# Reading a Binder Interface Through Its Mutations

The target is a DUF4231 domain-containing protein from Lactococcus.

Target sequence: MDLDDFKNQNEVDELAYLKERLNEQIEWYDKKSKTNKKWYLFLKTISYICMALTPFILAVGWPIYYSGGTSLVTLICESIMSLFNYKDLWITYRQTTELLTKERVMFQTSTGIYRETEFPFADLVERCETIISKENINWTNLTQNDKKPKVEEKQNGV

Starting binder sequence: SWPAEERRVRRDFYQAVREHEEEQVPALRAALRAAGRGGPAGDRRVRENVELVNRLADDYLEAKLAVMKANQ

Here is the predicted structure of the unmutated complex.
């Protein structure tokens, strides 16, 4: 049994696993980011159009349920966007995609921390899995009861 | 827990309704004045619009909360 065959198979398996895992994660986050962006922009556009139409409909004297209806559609779109966190997920998943892509490129080109490390593959796995774990923690925080951890007070004009 | 979640969802939604109304009422009044339909009759139309939206928003919120509870 050839030891070089075992070493070669392990190296192929490790590189294939990393490429398949890392590339799969990058694709997943990119796809999820684009999906959330699509829904956010779609609902936000409807919201803005209805918000602009409401005063016009009332001013031209149409029946009240038209202007009430467009105002309600605005509120429903904002409520749906808040329920599903489309904007936050779009931005967070995009950031994760870009961070993972950066690590992949720097590993492949032996730049940044990968230029001077003794174990570049181990460092890649550790850094990428840390990014993925951090994203899972951020999603838990976004979907938990306490979505408003910071206290920002906005003074209303009198 | 669901009762705490329900209270927060209600509070956040009605805050959004109030913020929308604060923005909407001046826009409605301004549009009515520009069309020559201001004054007491215009103010009544604005109040009617706000009351209709609030009634429909209440119905929507209860439906939203029912769906959220079923998905617990």
């Amino acid at each position: 049994m050839d030891l070089d065959d075992f070493k070669n198979q392990n190296e192929v398996d490790e590189l294939a696993y990393l490429k398949e895992r890392l590339n799969e994660q990058i694709e997943w986050y990119d796809k999820k980011s684009k999906t959330n962006k699509k829904w956010y922009l779609f609902l936000k556009t409807i919201s803005y159009i209805c918000m602009a139409l409401t005063p016009f409909i009332l001013a031209v004297g149409w029946p009240i349920y038209y202007s009430g209806g467009t105002s309600l559609v605005t509120l429903i779109c904002e409520s749906i966007m808040s329920l599903f966190n489309y904007k936050d997920l779009w931005i967070t998943y995009r950031q994760t995609t870009e961070l993972l892509t950066k690590e992949r490129v720097m590993f492949q080109t032996s730049t940044g921390i990968y230029r001077e490390t003794e174990f570049p593959f181990a460092d890649l796995v550790e850094r990428c899995e840390t990014i993925i774990s951090k994203e899972n923690i951020n999603w838990t925080n976004l979907t938990q009861n306490d979505k408003k951890p910071k206290v920002e007070e906005k003074q209303n004009g009198v | 827990s669901w009762p705490a979640e329900e209270r927060r969802v209600r509070r956040d939604f009605y805050q959004a309704v109030r913020e929308h109304e604060e923005e909407q009422v001046p826009a409605l009044r301004a549009a009515l004045r520009a069309a020559g339909r201001g004054g007491p009759a215009g103010d009544r139309r604005v109040r009617e619009n706000v009351e209709l939206v609030n009634r429909l928003a209440d119905d929507y919120l209860e439906a939203k909360l029912a769906v959220m509870k079923a998905n617990q």

Every structure and every binding effect described here is a computer prediction; nothing has been measured in a laboratory.

## 1. E21P and L28S

The starting binder is the first reference. Both mutations fall in its helix 1. E21 has no steady contact with the target, while L28 lies against target residues T54, P55 and L58. Proline replaces the first and serine the second.

The pair is strongly disfavored by the calculation, and the reference stays as it is. The variant has no reliably predicted pose, so its contacts cannot be compared. Proline may strain a helix and serine offers less nonpolar surface than leucine, but the two effects cannot be separated here.

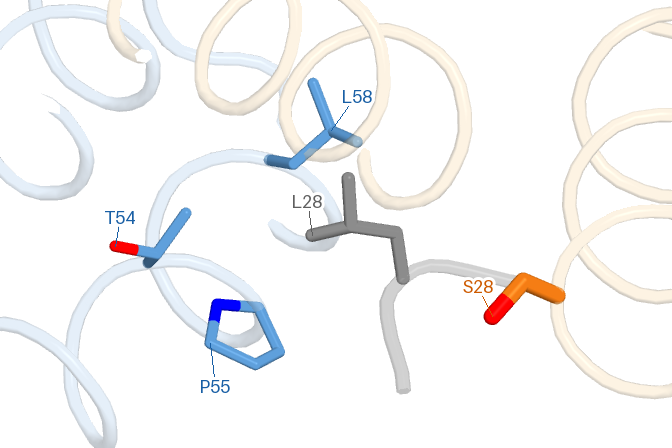
Close-up of L28S, with the variant laid onto the earlier design's pose, near target residues T54, P55 and L58; the old side chain is gray, the new one orange and the target blue. These views use one predicted model apiece and draw its polar contacts as dashes; the discussion ignores those that don't recur across predictions.

## 2. R45Y and L52F

These mutations are in helix 2 of the binder. R45 rests on target L58 and its side chain hydrogen-bonds to the backbone of W62. L52 sits against I64 and Y65. Tyrosine takes the place of the arginine, and phenylalanine that of the leucine.

The calculation strongly disfavors the combination, so the reference is unchanged. Again the model settles on no trustworthy pose. Losing arginine's charge and its bond to W62 is a plausible part of the problem, though the share due to L52F remains unknown.

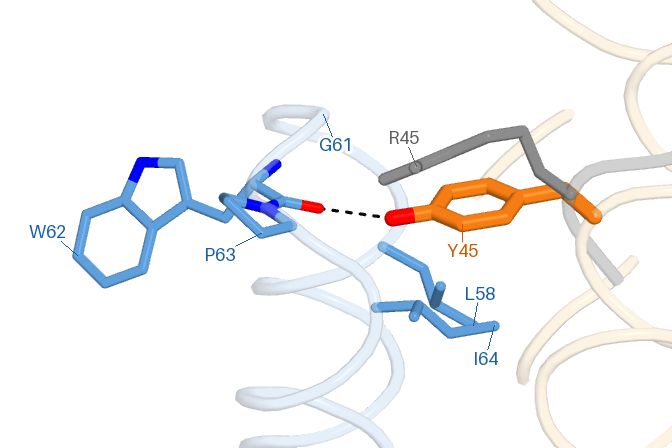
Close-up of R45Y beside target residues L58, G61, W62, P63 and I64.

## 3. F13W

F13, in helix 1, packs against target S79. The mutation exchanges one aromatic side chain for a larger one.

F13W is disfavored by the calculation and is not kept. W13 still meets S79 and also reaches L75, so the contact list alone would suggest a gain. It does not explain the result; perhaps the bulkier tryptophan is harder to accommodate.

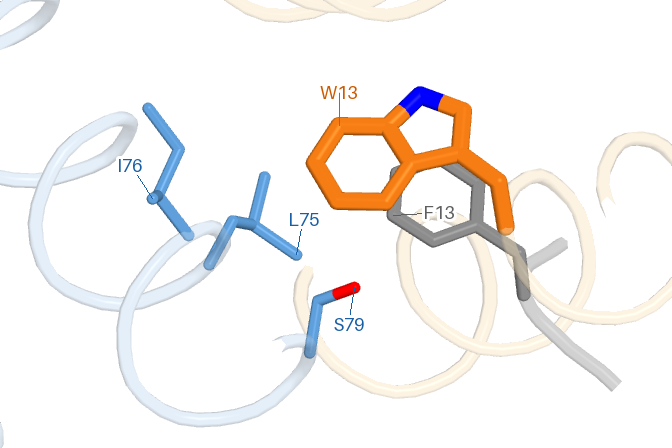
Close-up of F13W beside target residues L75, I76 and S79.

## 4. S1F and E23P

S1 lies in the loop at the start of the binder and has no steady target contact. E23, in helix 1, only grazes target M51. The first becomes phenylalanine and the second proline.

This pair is strongly disfavored by the calculation, and the reference holds. No dependable pose emerges, so the new contacts are unknown. Proline cannot donate a backbone hydrogen bond and may disturb helix 1, but nothing here isolates it from S1F.

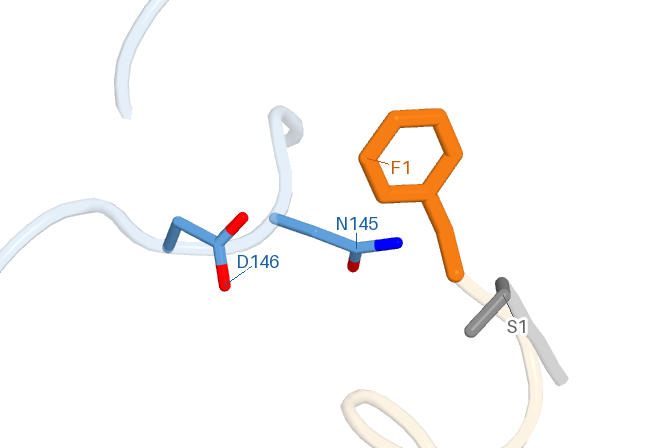
Close-up of S1F, with target residues N145 and D146 drawn.

## 5. E5F

E5 is near the beginning of helix 1, where it makes slight contact with target N145. Phenylalanine replaces its negative charge with a large nonpolar ring.

E5F is disfavored by the calculation, leaving the reference in place. F5 finds no steady partner on the target, although Q24 now packs against T54. These small changes do not account for the outcome.

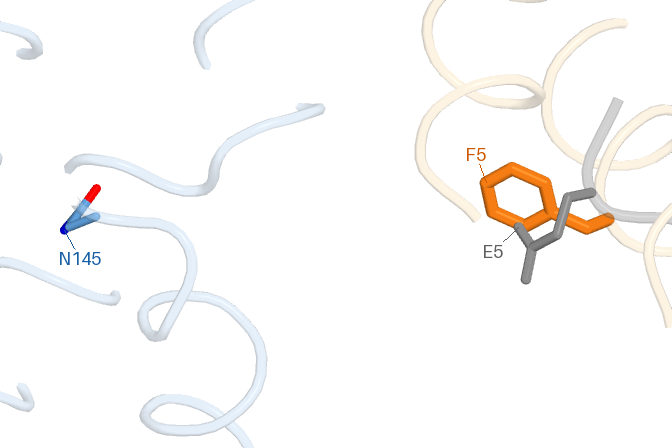
Close-up of E5F, with target residue N145 drawn.

## 6. A16L

A16 lies in the middle of helix 1, and its small side chain comes only marginally close to target L75. Leucine extends the nonpolar surface at this position.

A16L is strongly favored by the calculation and becomes the new reference. L16 packs against E78 and S79. Elsewhere, E23 now rests on M51, while Q24 packs against T54 and its side chain hydrogen-bonds to the backbone of M51. One bond is lost, from N49 to the backbone of G68. The likely benefit is that leucine covers more of the target than alanine can.

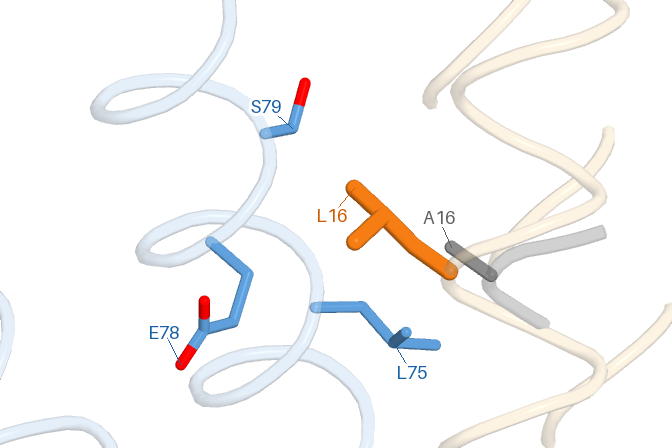
Close-up of A16L beside target residues L75, E78 and S79.

## 7. E23Q

In the reference carrying L16, E23 of helix 1 packs against target M51. Glutamine is similar in size to glutamate but has no charge.

The calculation finds E23Q neutral, and it is not carried forward. Q23 makes only faint contact with M51. As methionine is uncharged, the glutamate's charge probably matters little here.

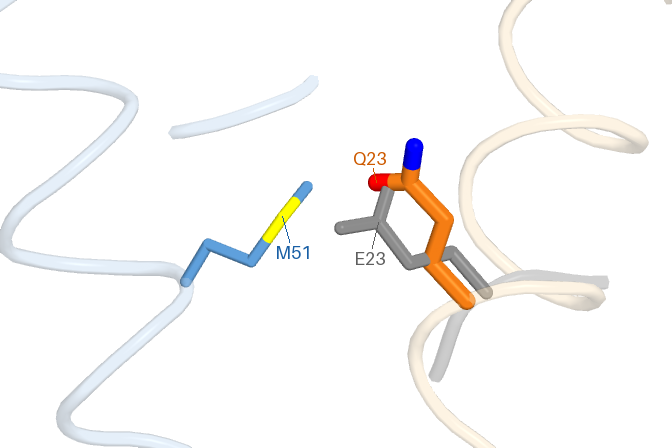
Close-up of E23Q beside target residue M51.

## 8. A4M

A4 sits close to the start of helix 1 and has no steady contact with the target. Methionine is much longer and more nonpolar.

A4M is disfavored by the calculation, and the reference remains the design with L16. M4 gains no steady contact either. The contacts offer no explanation for the decline.

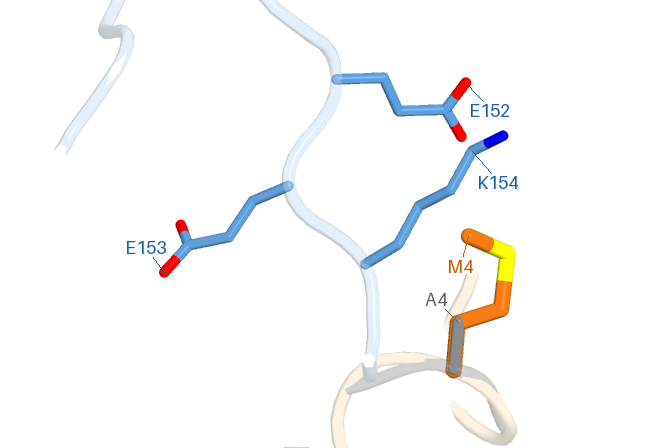
Close-up of A4M, with the old binder laid onto the new pose and target residues E152, E153 and K154 drawn.

## 9. E23S

This mutation returns to E23, the helix 1 residue that packs against target M51. Serine is both shorter than glutamate and uncharged.

E23S proves neutral in the calculation, so the reference does not change. S23 has no steady target contact, and Q24 no longer packs against T54. The M51 contact made by residue 23 therefore seems dispensable in this setting.

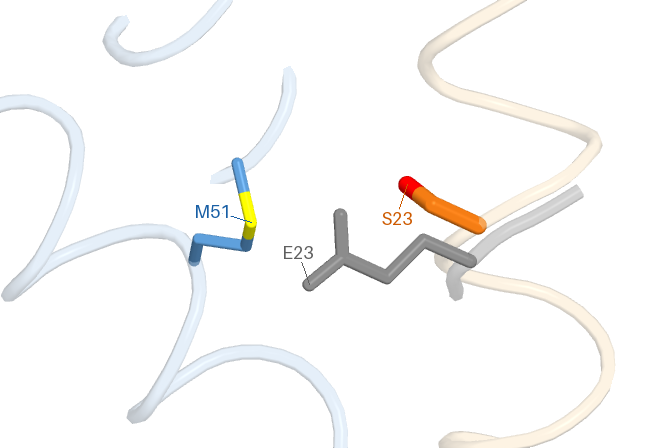
Close-up of E23S beside target residue M51.

## 10. N49H and K64L

Both residues belong to helix 2. N49 packs against target L58 and I64 and hydrogen-bonds to S67. K64, further along, hydrogen-bonds to S79. Histidine replaces the asparagine, and leucine the lysine.

The pair is favored by the calculation, and both mutations join A16L in the new reference. H49 keeps its earlier partners, adds packing on S67 and gains a hydrogen bond to S71. L64 gives up the bond to S79 and packs against L83. R45 now also rests on G61 and I64, and E48 on I64, while Q24 loses its packing on T54. A nonpolar side chain suits L83, and histidine can both pack and hydrogen-bond, but the gain cannot be divided between them.

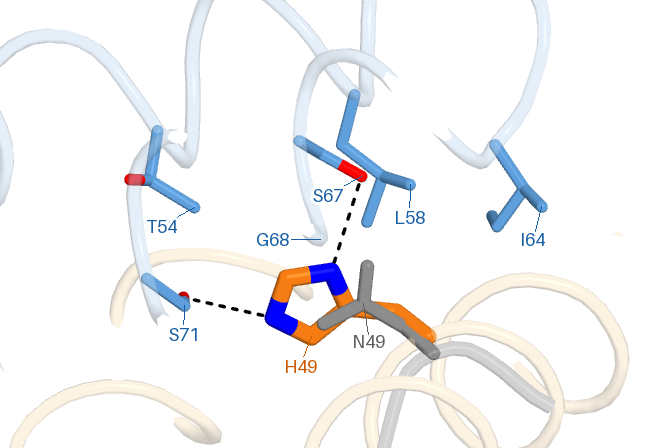
Close-up of N49H beside target residues T54, L58, I64, S67, G68 and S71.

## 11. E5L and L28S

Both mutations are in helix 1. E5 has no steady target contact in the current reference, whereas L28 packs against T54, P55 and L58. Leucine is placed at 5 and serine at 28.

Together they are neutral in the calculation, and neither is adopted. L5 packs against D146, while S28 keeps only light contact with its predecessor's three partners. Q24 now packs on T54 and P55, and A35 on A59, but A27 loses P55, E48 loses I64 and L52 loses Y65. The gains may offset the losses.

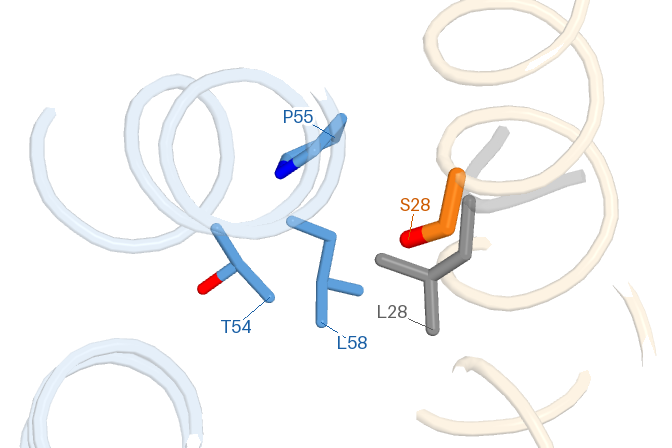
Close-up of L28S beside target residues T54, P55 and L58.

## 12. R37Q and R45L

R37 is in the loop between the helices, and its side chain hydrogen-bonds to the backbone of target A59 and V60. R45, in helix 2, does the same to the backbone of L58 and W62 while packing against L58, G61 and I64. Glutamine replaces R37, and leucine R45.

This double mutation is strongly disfavored by the calculation; the reference stands. The variant has no confidently predicted pose. Leucine cannot make R45's side-chain hydrogen bonds, and glutamine is shorter than arginine and uncharged, so weakened polar anchoring is a reasonable inference. The individual costs are unresolved.

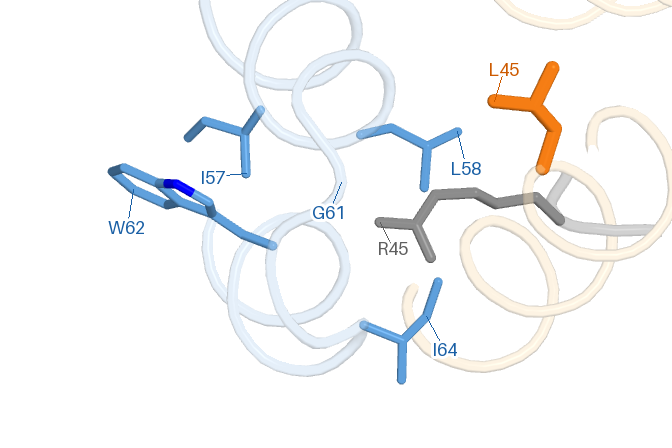
Close-up of R45L, with the variant laid onto the earlier design's pose, near target residues I57, L58, G61, W62 and I64.

## 13. E21P and L28S

The pair from the first trial is now placed in the reference containing L16, H49 and L64. E21 still has no steady target contact, and L28 still packs against T54, P55 and L58.

This time the calculation rates the pair neutral, and the reference is retained. P21 touches nothing steadily, and S28 keeps P55. H20 gains packing on M51, Q24 on T54 and A35 on A59, while E48 loses I64. The changed background evidently matters, though the contacts do not show precisely why.

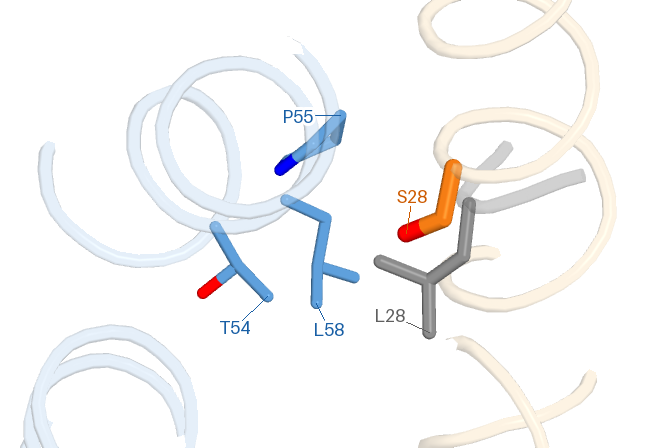
Close-up of L28S in this background, beside target residues T54, P55 and L58.

## 14. E5L and D59G

E5 is in helix 1 and D59 in helix 2; neither has a steady target contact. The mutations remove a negative charge at each position, introducing leucine at 5 and glycine at 59.

The calculation calls the combination neutral, and it is left out of the reference. Neither new residue gains a steady contact, although Q24 packs against T54. With both positions away from the main contacts, a small effect is unsurprising.

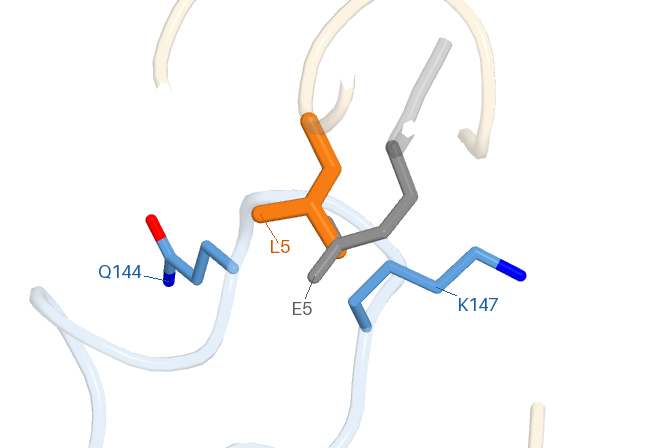
Close-up of E5L, with target residues Q144 and K147 drawn.

## 15. A4M and L28S

A4, near the start of helix 1, lacks a steady target contact. L28, further along the same helix, packs against T54, P55 and L58. They become methionine and serine.

The double mutation is neutral in the calculation, so the reference persists. M4 remains without a steady partner, and S28 only brushes P55 and L58. Q24 gains T54 and P55, and A35 gains A59; A27 loses P55, E48 loses I64 and L52 loses Y65. Here too, new packing may compensate for old.

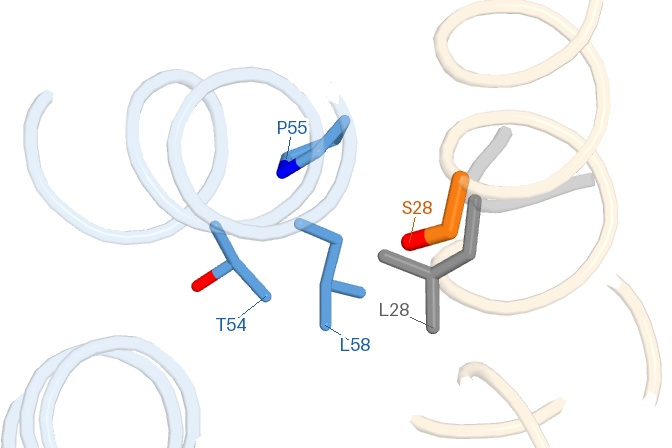
Close-up of L28S, made together with A4M, beside target residues T54, P55 and L58.

## 16. E23A and L28S

Two helix 1 contacts are altered at once: E23 packs against target M51, and L28 against T54, P55 and L58. Alanine and serine are both smaller than the residues they replace.

The result is neutral in the calculation, and the reference is not updated. A23 makes marginal contact with M51, while S28 retains P55. Q24 now packs on T54 and P55, and A35 on A59, but E48 loses I64. Packing by these neighbors may cover for the trimmed side chains.

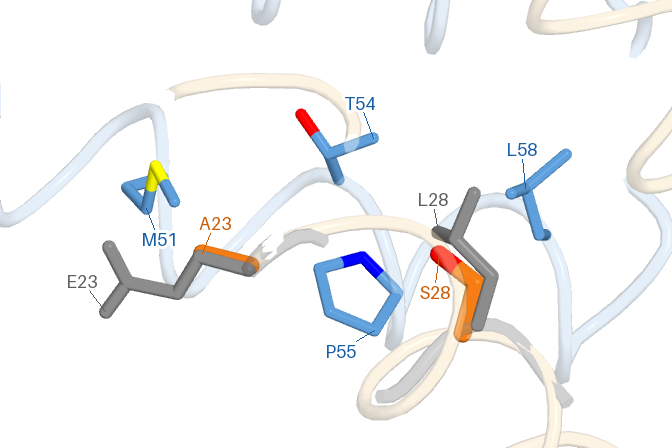
Close-up of E23A and L28S beside target residues M51, T54, P55 and L58.

## 17. L28S

L28S is now made alone. In the reference, L28 packs against target T54, P55 and L58 from helix 1.

By itself, the mutation is neutral in the calculation and is not incorporated. S28 has only weak contact with P55 and L58. Q24 picks up T54 and P55, and A35 picks up A59, while A27 loses P55 and E48 loses I64. Leucine's larger nonpolar surface thus appears replaceable here, perhaps through those neighboring contacts.

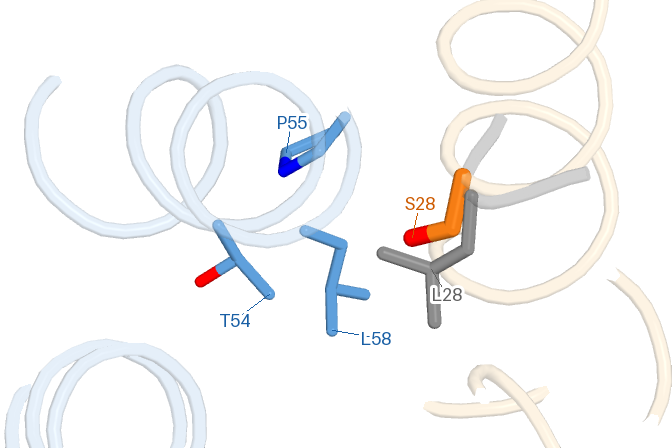
Close-up of L28S as a single mutation, beside target residues T54, P55 and L58.

## 18. E5L

E5L is also tested alone. E5, in helix 1, has no steady target contact in the reference.

The single mutation is neutral in the calculation, and the reference is kept. L5 has no steady contact either, so exchanging charge for nonpolar surface brings no visible interaction to either side of the comparison.

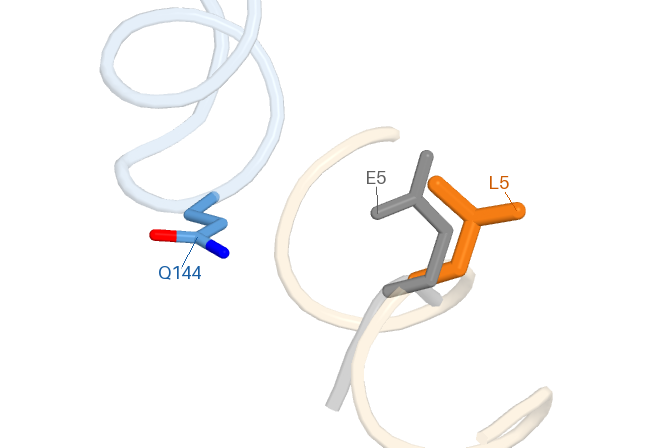
Close-up of E5L, with target residue Q144 drawn.

## The final design

The best design is the reference from trial 10, carrying A16L, N49H and K64L. It is strongly favored by the calculation over the starting binder.

Final binder sequence: SWPAEERRVRRDFYQLVREHEEEQVPALRAALRAAGRGGPAGDRRVREHVELVNRLADDYLEALLAVMKANQ

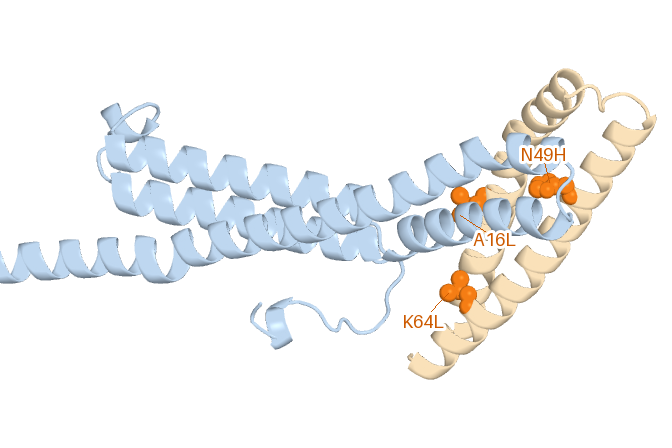
The whole final complex, with the target pale blue, the binder pale orange and the side chains that differ from the start shown as orange spheres.

## What this target wants from a binder

The predictions favor two helices that set nonpolar side chains against the target. In helix 1, V9, F13, L16 and V17 cover L83, S79, E78 and L75, while A27, L28, A31 and L32 line the region from T54 to A59. In helix 2, L52, L56, L64 and M68 meet I64, Y65, G68, L72 and L83. Leucine at 16 has the clearest support, having been tested alone. At 28, leucine makes good contacts, yet serine is tolerated in the final background.

Polar side chains complete the interface. H20 and H49 hydrogen-bond to S71, and H49 also to S67; Y60 reaches S79, and Q24 the backbone of M51. R37 and R45 bond to the backbone between L58 and W62. Keeping both arginines is prudent: each variant that replaced R45 was strongly disfavored, although another mutation was always present.

The predictions also advise against F13W, and against E5F in the starting background. Position 23 tolerates glutamine and serine, but E23P is a risk, its effect still entangled with S1F. Proline at 21 and methionine at 4 depend on context. More generally, an added contact does not guarantee a better prediction, and a lost one need not be costly.